# Substitutions in a nanobody against an RNase H family protein

The starting design was a nanobody modelled against an RNase H family protein from *Roseburia faecis*.

Starting design: EVQLVESGGGLVQAGGSLRLSCVASGISSGGLLVAWYRQPPGNERDWVATIIADLTKYADSVKGRFTVSRDNAKNTLYLQMNSLEPEDTATYYCWDNKYDIWGQGTLVTVSS

Target: MDVNIYTITSAKSPKSHVAMVIYTLETQTSKGPADVTREEQVEATANEAALLAVIKALEHIKAPCTLHIYTESRFVASGIGWMDGWKENGWKTVKGREVKHKDLWQQLDGLLQEHEVHIHCQEEHSFRKWMQTEVERKRGKRYV

Modelled complex:
Amino acid sequence: MDVNIYTITSAKSPKSHVAMVIYTLETQTSKGPADVTREEQVEATANEAALLAVIKALEHIKAPCTLHIYTESRFVASGIGWMDGWKENGWKTVKGREVKHKDLWQQLDGLLQEHEVHIHCQEEHSFRKWMQTEVERKRGKRYV
Amino acid sequence: EVQLVESGGGLVQAGGSLRLSCVASGISSGGLLVAWYRQPPGNERDWVATIIADLTKYADSVKGRFTVSRDNAKNTLYLQMNSLEPEDTATYYCWDNKYDIWGQGTLVTVSS
């Protein structure tokens, strides 16, 4: 079964702050496309929030699927591409430093194990404009 | 053979509640996507609610009144219907995307 996972976050800062993550699961059916969306608040850096958006979406999927994961984050997309090398190198970069956010990457690795995974970075999709507008709307509505 | 059986329909007064069940048999695991539809008398089948994995989505006409849930151990999908209105009168069907099959339906009649 093919599942599209669309993700975005309102987080922009390298410092930890309160932000929103949005993810949508979509699949094609004999009755047309079906989708569900969730919005969650996190306290994270921009890179952590982007990674959490994918992790939170995947936590809902309990059976093997073919996953098409869409992210706006080059950090997430590049990291997924490098994970096999990190695992072989004890979760260290080619320069020997510990991979940043190792605990989140290890969690993501566990969530991806049963799936065929295709990553799409900064690619157009049916929810992209709506998601971009929604994260800007949520950032503009602060509470005292 | 894979089969879906709905139950729990009946006659209820407006403002009342019902819980529908959809039991799946002949499968080792439930589908990722399952849905509730309804067919009002003399009309086409309308979408009511979907569950994808463990995430839910509802038609606007039932949001806040209906709740879908599932018990994977029992291969059972539930539809909790609260604050029922006469417009909710229909035959309710569950549908499994994996097998592309329907149940036989259960009739819900809401009297004013």
């Amino acid at each position: 079964m093919d599942v599209n996972i669309y993700t975005i976050t309102s987080a922009k800062s390298p410092k930890s702050h309160v932000a929103m993550v949005i993810y949508t699961l979509e699949t094609q059916t004999s009755k047309g496309p079906a989708d569900v969306t969730r919005e969650e608040q996190v306290e994270a850096t921009a890179n952590e929030a982007a990674l959490l958006a994918v992790i939170k979406a995947l936590e809902h999927i309990k059976a093997p699927c073919t996953l098409h994961i869409y992210t706006e984050s080059r950090f997430v997309a590049s990291g997924i591409g490098w994970m096999d090398g990190w695992k072989e190198n004890g979760w260290k970069t080619v320069k020997g430093r510990e991979v940043k956010h190792k605990d989140l990457w290890q969690q993501l690795d566990g969530l991806l194990q049963e799936h065929e995974v295709h990553i799409h970075c900064q690619e157009e999709h049916s929810f992209r404009k709506w998601m971009q507008t929604e994260v800007e709307r949520k950032r503009g509505k602060r509470y005292v | 053979e894979v089969q879906l059986v709905e139950s729990g329909g009946g006659l209820v007064q407006a403002g009342g509640s019902l819980r529908l069940s959809c039991v799946a048999s002949g499968i080792s695991s439930g589908g990722l996507l399952v849905a509730w539809y309804r067919q009002p008398p003399g009309n086409e089948r309308d979408w009511v609610a979907t569950i994808i994995a463990d995430l839910t989505k509802y038609a606007d006409s039932v949001k806040g009144r209906f709740t879908v849930s599932r018990d994977n151990a029992k291969n059972t999908l539930y539809l909790q219907m609260n604050s029922l209105e006469p417009e909710d009168t229909a035959t309710y069907y569950c549908w499994d995307n994996k097998y592309d099959i329907w149940g036989q339906g259960t009739l819900v009649t809401v009297s004013s």

The binder's CDR2 lay across target strand residues Leu25 and Ala34 to Val36, reaching Arg38 and the helical His60. CDR3 and framework Trp102 met the target's Thr29, Ser30 and Lys31, while CDR1 touched its Met1. Numbering is sequential along each chain, not an antibody scheme. All structures and binding outcomes here were computed, and none was measured.

## Candidate 1: A53N

Ala53 in CDR2 rested against target His60. With asparagine there, predicted binding was weaker. Asn53 lay against target Lys62 instead, and binder Ile52 lost target Ala34. In this setting, the amide apparently gained no hydrogen bond to repay leaving the histidine.

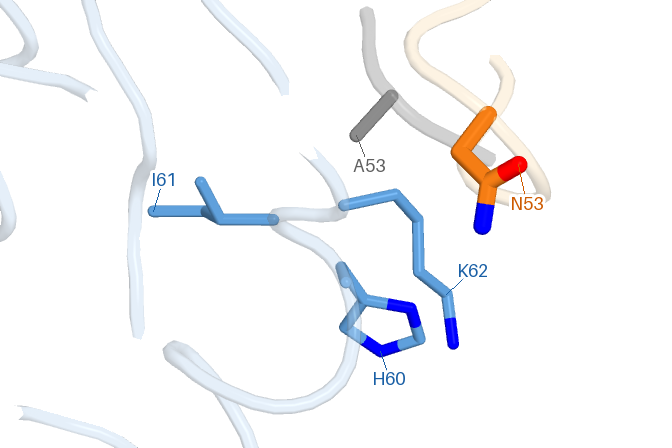
A53N beside target His60, Ile61 and Lys62, with the old side chain gray, the new one orange and target residues blue. Here and below, any dashes link polar atoms that lie close in one sampled model; the text goes by what most predictions agree on, which may be fewer bonds.

## Candidate 2: D100T

Asp100 in CDR3 hydrogen-bonded to target Ser30. Its replacement by threonine was computed to be unfavorable. Thr100 made no lasting target contact, and the lost bond probably outweighed a new contact between binder Ala53 and target Ile61.

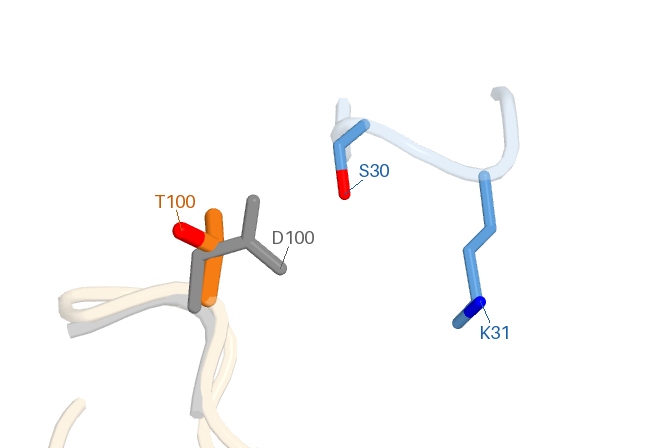
D100T with target Ser30 and Lys31.

## Candidate 3: K57P

Lys57 in CDR2 formed a salt bridge with target Asp35, hydrogen-bonded to its backbone and touched target Val36. Predicted affinity was far lower with proline. No reliable binding arrangement emerged. Proline donates no hydrogen bond and restricts the backbone, either of which may have unsettled CDR2 against the strand.

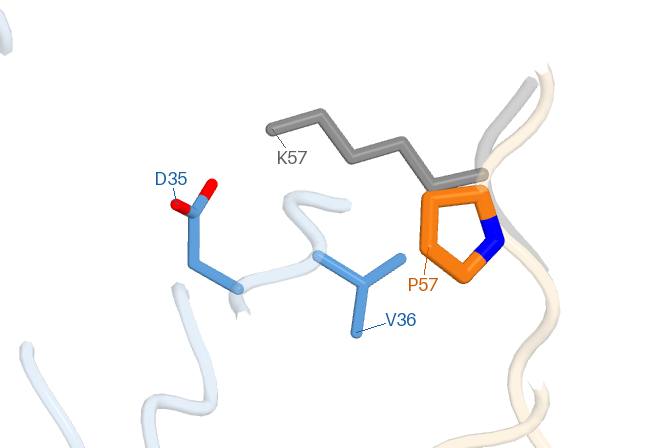
K57P with target Asp35 and Val36.

## Candidate 4: G30F

Gly30 in CDR1 had no persistent contact with the target. Phenylalanine made predicted binding stronger, and G30F entered the working design.

Phe30 made no persistent contact either. Elsewhere, binder Leu33 gained target Thr29, while binder Lys57 lost its bond to the target's Asp35 backbone. The contacts do not clearly explain the gain, though replacing a flexible glycine may have steadied CDR1.

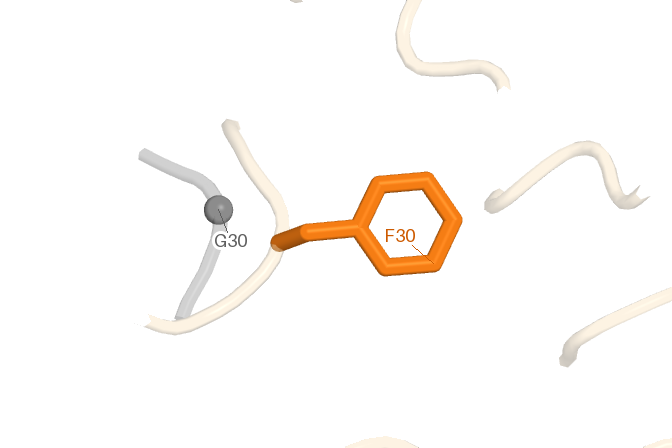
G30F, with no target residue near enough to draw.

## Candidate 5: L32A

Leu32 in CDR1 leaned on target Met1. Shortening it to alanine lowered predicted affinity. Ala32 still touched that methionine, and binder Lys57 regained its bond to the target's Asp35 backbone. A methyl group probably buried less of the hydrophobic surface than leucine had.

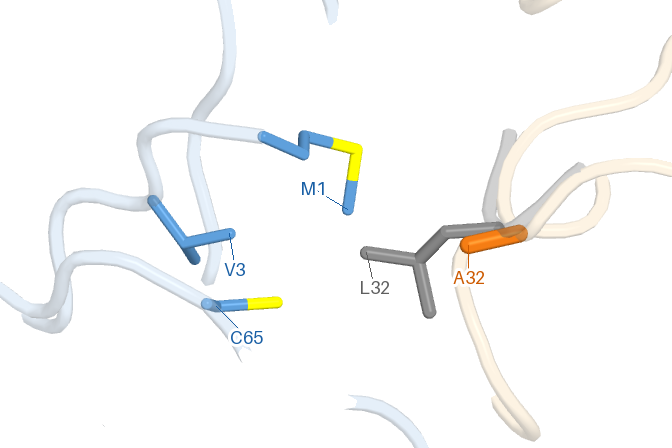
L32A with target Met1, Val3 and Cys65.

## Candidate 6: N97L

Asn97 in CDR3 sat against target Thr29. Predicted binding was far weaker with leucine. Leu97 kept that contact and added target Met1, while binder Tyr37 gained target Lys31 and binder Leu33 lost target Thr29. These shifts hardly explain so large a drop, but the position may need a polar side chain.

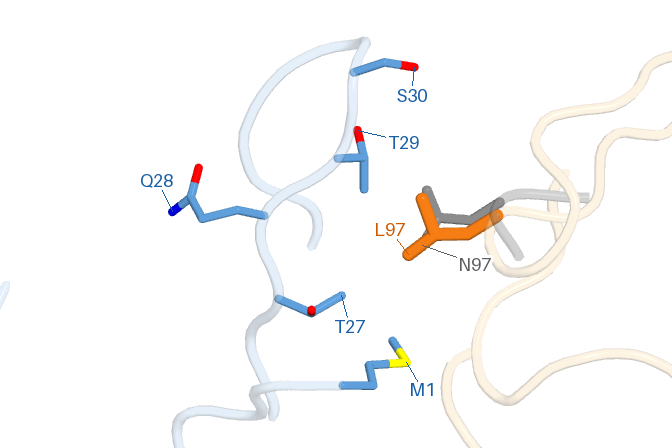
N97L with target Met1 and Thr27 to Ser30.

## Candidate 7: L55V

Leu55 in CDR2 nestled among target Leu25, Val36, Arg38 and His60. The change to valine was computed to be unfavorable. Val55 no longer reached Leu25, suggesting that leucine's extra length filled this hydrophobic site. New contacts from binder Leu33 to target Thr27 and binder Ala53 to target Ile61 did not compensate.

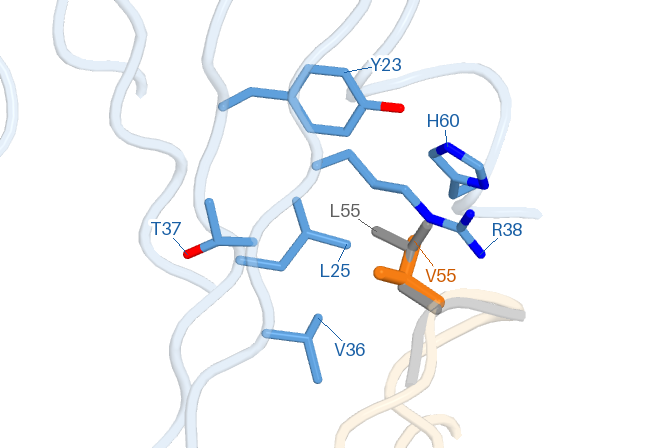
L55V with target Tyr23, Leu25, Val36, Arg38 and His60.

## Candidate 8: T50V

Thr50 in CDR2 only grazed target Val36. Valine left predicted affinity about the same and was not kept. Val50 had no stable target contact, although binder Ala53 gained target Ile61 and binder Lys57 bonded to the target's Asp35 backbone again. The threonine hydroxyl seemed to contribute little.

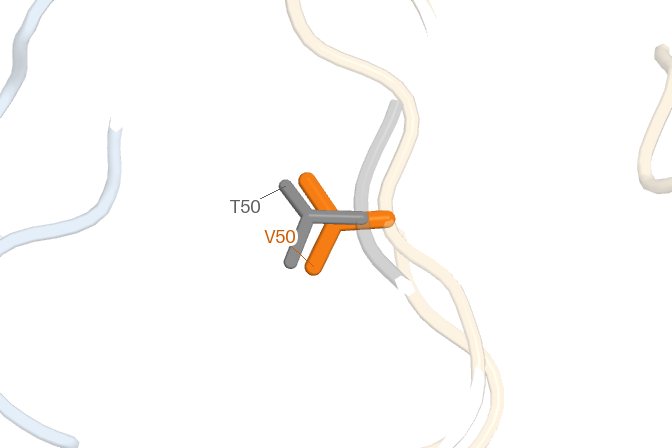
T50V, with no target residue close enough to show.

## Candidate 9: D54N

Asp54 in CDR2 lay against target His60 and hydrogen-bonded to it. With the neutral amide, predicted binding was weaker. Asn54 merely brushed target His60 and Lys62. Since the two side chains are similar in size, the carboxylate was probably the better partner for this basic patch.

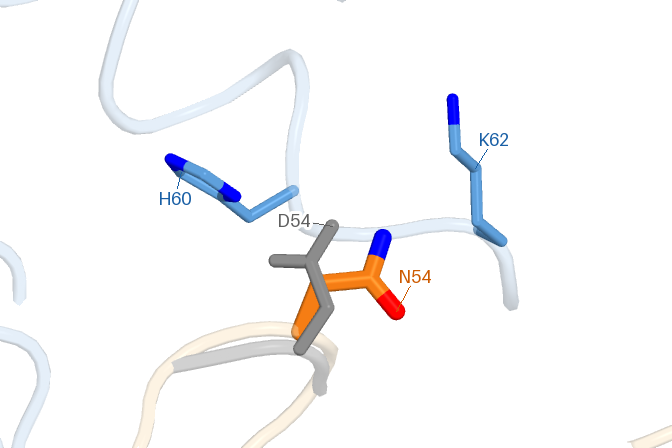
D54N with target His60 and Lys62.

## Candidate 10: W95F

Trp95 in CDR3 covered target Thr29 and Lys31. Phenylalanine was computed to be roughly neutral, so tryptophan stayed.

Phe95 only skimmed target Ser30. Binder Ile52 lost target Ala34, and binder Asp100 lost a salt bridge to target Lys31. These losses may have been offset as binder Leu33 reached target Thr27 and binder Asn97 hydrogen-bonded to the target's Gln28 backbone.

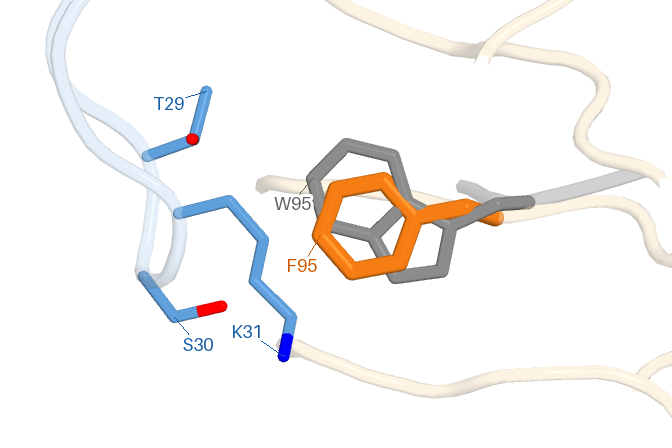
W95F with target Thr29, Ser30 and Lys31.

## Candidate 11: I52K

Ile52 in CDR2 pressed on target Leu25, Ala34, Asp35 and Val36. Lysine was computed to be strongly unfavorable. The complex could not be modelled with confidence, plausibly because burying a charge against this largely nonpolar strand surface was too costly.

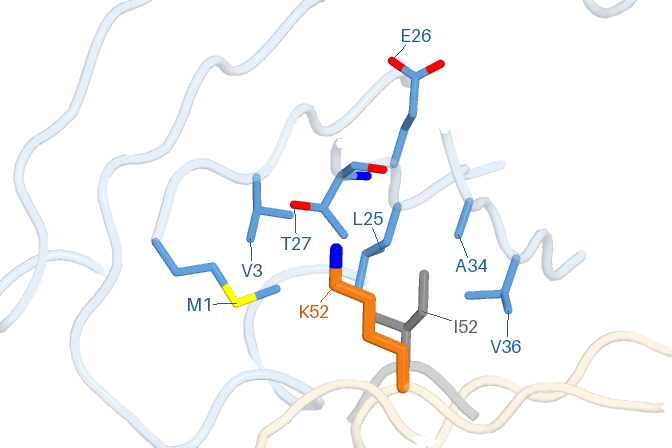
I52K laid onto the earlier design's pose, with target Met1, Leu25, Thr27, Ala34 and Val36.

## Candidate 12: K57N

In the working design, Lys57 touched target Asp35 and Val36 and retained its salt bridge to the aspartate. Predicted affinity was higher with asparagine, and K57N was carried forward with G30F.

Asn57 gave up the salt bridge, hydrogen-bonded to the target's Asp35 backbone and stayed against Val36. Binder Leu33 gained target Met1, and binder Tyr37 gained target Lys31. A short amide bonded to the strand may have been worth more than a flexible charge pair.

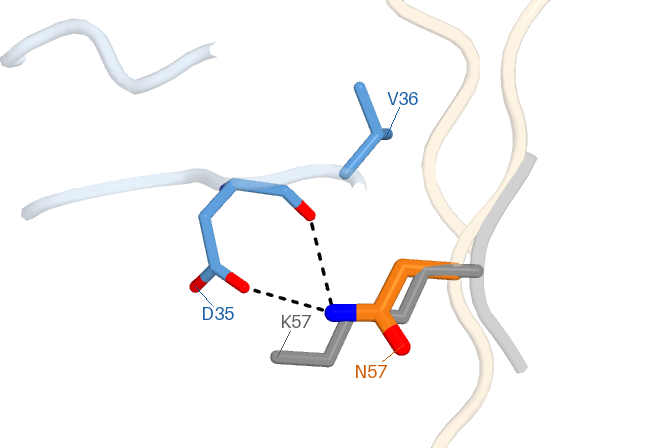
K57N with target Asp35 and Val36.

## Candidate 13: I52L

Binder Ile52 still contacted target Leu25, Ala34, Asp35 and Val36. Predicted binding was essentially unchanged with leucine, which was not adopted. Leu52 kept Leu25 and Val36 but exchanged the others for target Thr27, and binder Tyr37 lost target Lys31. Covering the hydrophobic pair seemed to matter more than the branching of the side chain.

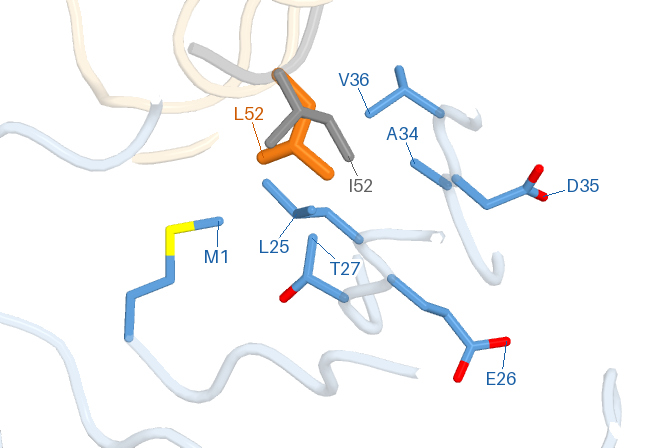
I52L with target Leu25, Thr27, Ala34, Asp35 and Val36.

## Candidate 14: I52Y

Tyrosine next replaced binder Ile52 on the same strand surface. Predicted affinity held about level, and isoleucine remained.

Tyr52 spread over target Met1, Leu25, Glu26, Thr27 and Val36, hydrogen-bonding to Thr27. Binder Leu33 gained target Ala34, but binder Leu55 lost target Leu25. The ring may have won its contacts partly at its neighbour's expense.

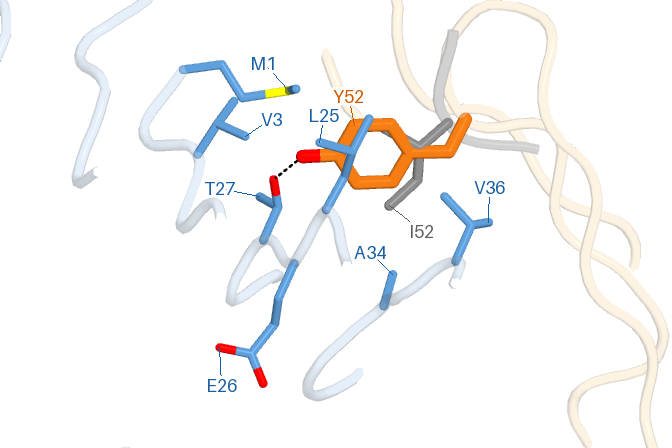
I52Y with target Met1, Leu25, Glu26, Thr27 and Val36.

## Candidate 15: A53N

Binder Ala53 still rested on target His60, now in a design carrying G30F/K57N. This time asparagine was computed to be favorable, and it joined the working design.

Asn53 hydrogen-bonded to target His60 and lay against both it and Lys62. Binder Leu32 gained target Ile61, and the backbone of binder Asp54 bonded to target Arg38. Binder Ile52 lost target Asp35, and Asp54 lost its close packing with target His60 while keeping the hydrogen bond.

In candidate 1, the same amide had formed no bond to the histidine. The intervening substitutions may have repositioned CDR2 to allow one, though neither was tested alone with A53N.

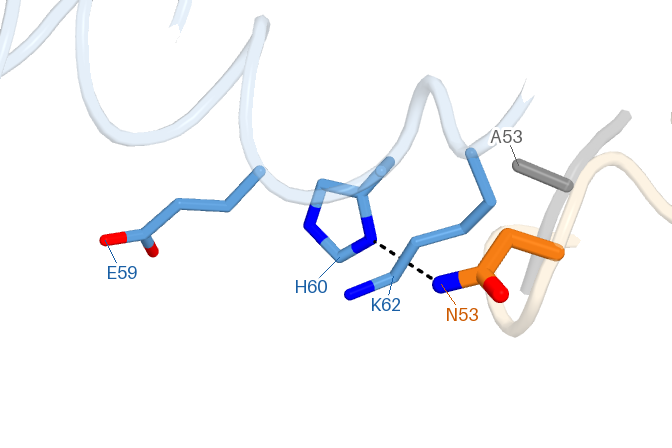
A53N with target Glu59, His60 and Lys62.

## Candidate 16: L32W

Binder Leu32 now touched target Met1 and Ile61. Tryptophan weakened predicted binding. Trp32 added target His60 and Lys62, but binder Leu33, Ile52 and Leu55 lost target Met1, Leu25 and Tyr23, respectively. The bulky ring probably pushed these side chains off the surface. Together with L32A, this suggested that a medium size fitted best.

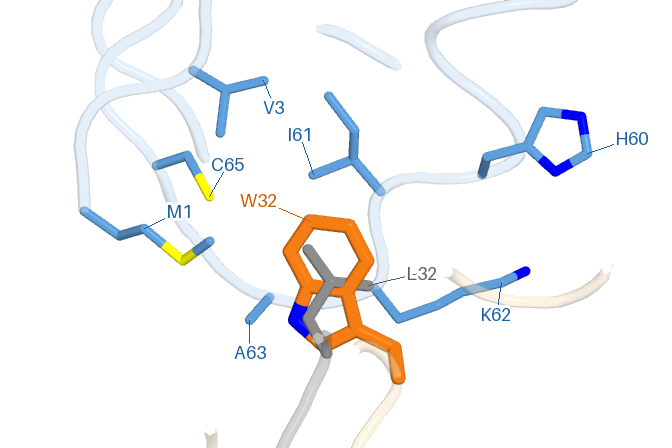
L32W with target Met1, His60, Ile61 and Lys62.

## The final design: G30F/A53N/K57N

The best design combined G30F/A53N/K57N. Its predicted binding was far stronger than that of the start, and its interface was modelled with confidence.

Final sequence: EVQLVESGGGLVQAGGSLRLSCVASGISSFGLLVAWYRQPPGNERDWVATIINDLTNYADSVKGRFTVSRDNAKNTLYLQMNSLEPEDTATYYCWDNKYDIWGQGTLVTVSS

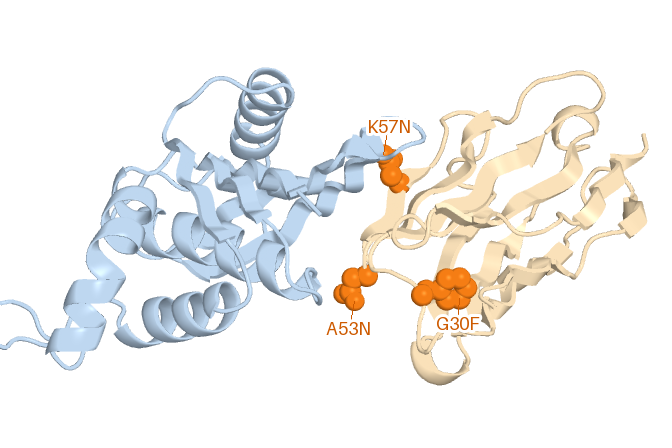
The final complex, with the target pale blue, the binder pale orange and the G30F/A53N/K57N side chains as orange spheres.

## What this target wants from a binder

The predictions favored a hydrophobic CDR2 centre over target Leu25 and Val36, with leucine at binder position 55 and a sizeable uncharged residue at 52. Around it they favored short polar side chains: Asn53 and Asp54 for target His60, and Asn57 for target Asp35. Asn53 helped only in the design already carrying Phe30 and Asn57.

In CDR1, they favored Leu32 against target Met1 and Ile61, and Phe30, which seemed to act indirectly. In CDR3, they favored Asn97 and Asp100 facing target Thr29 to Lys31, with either tryptophan or phenylalanine at 95.

The predictions argued against lysine at binder position 52, proline at 57, a shorter residue at 55, a much smaller or larger one at 32, leucine at 97, and loss of the carboxylate at 54 or 100.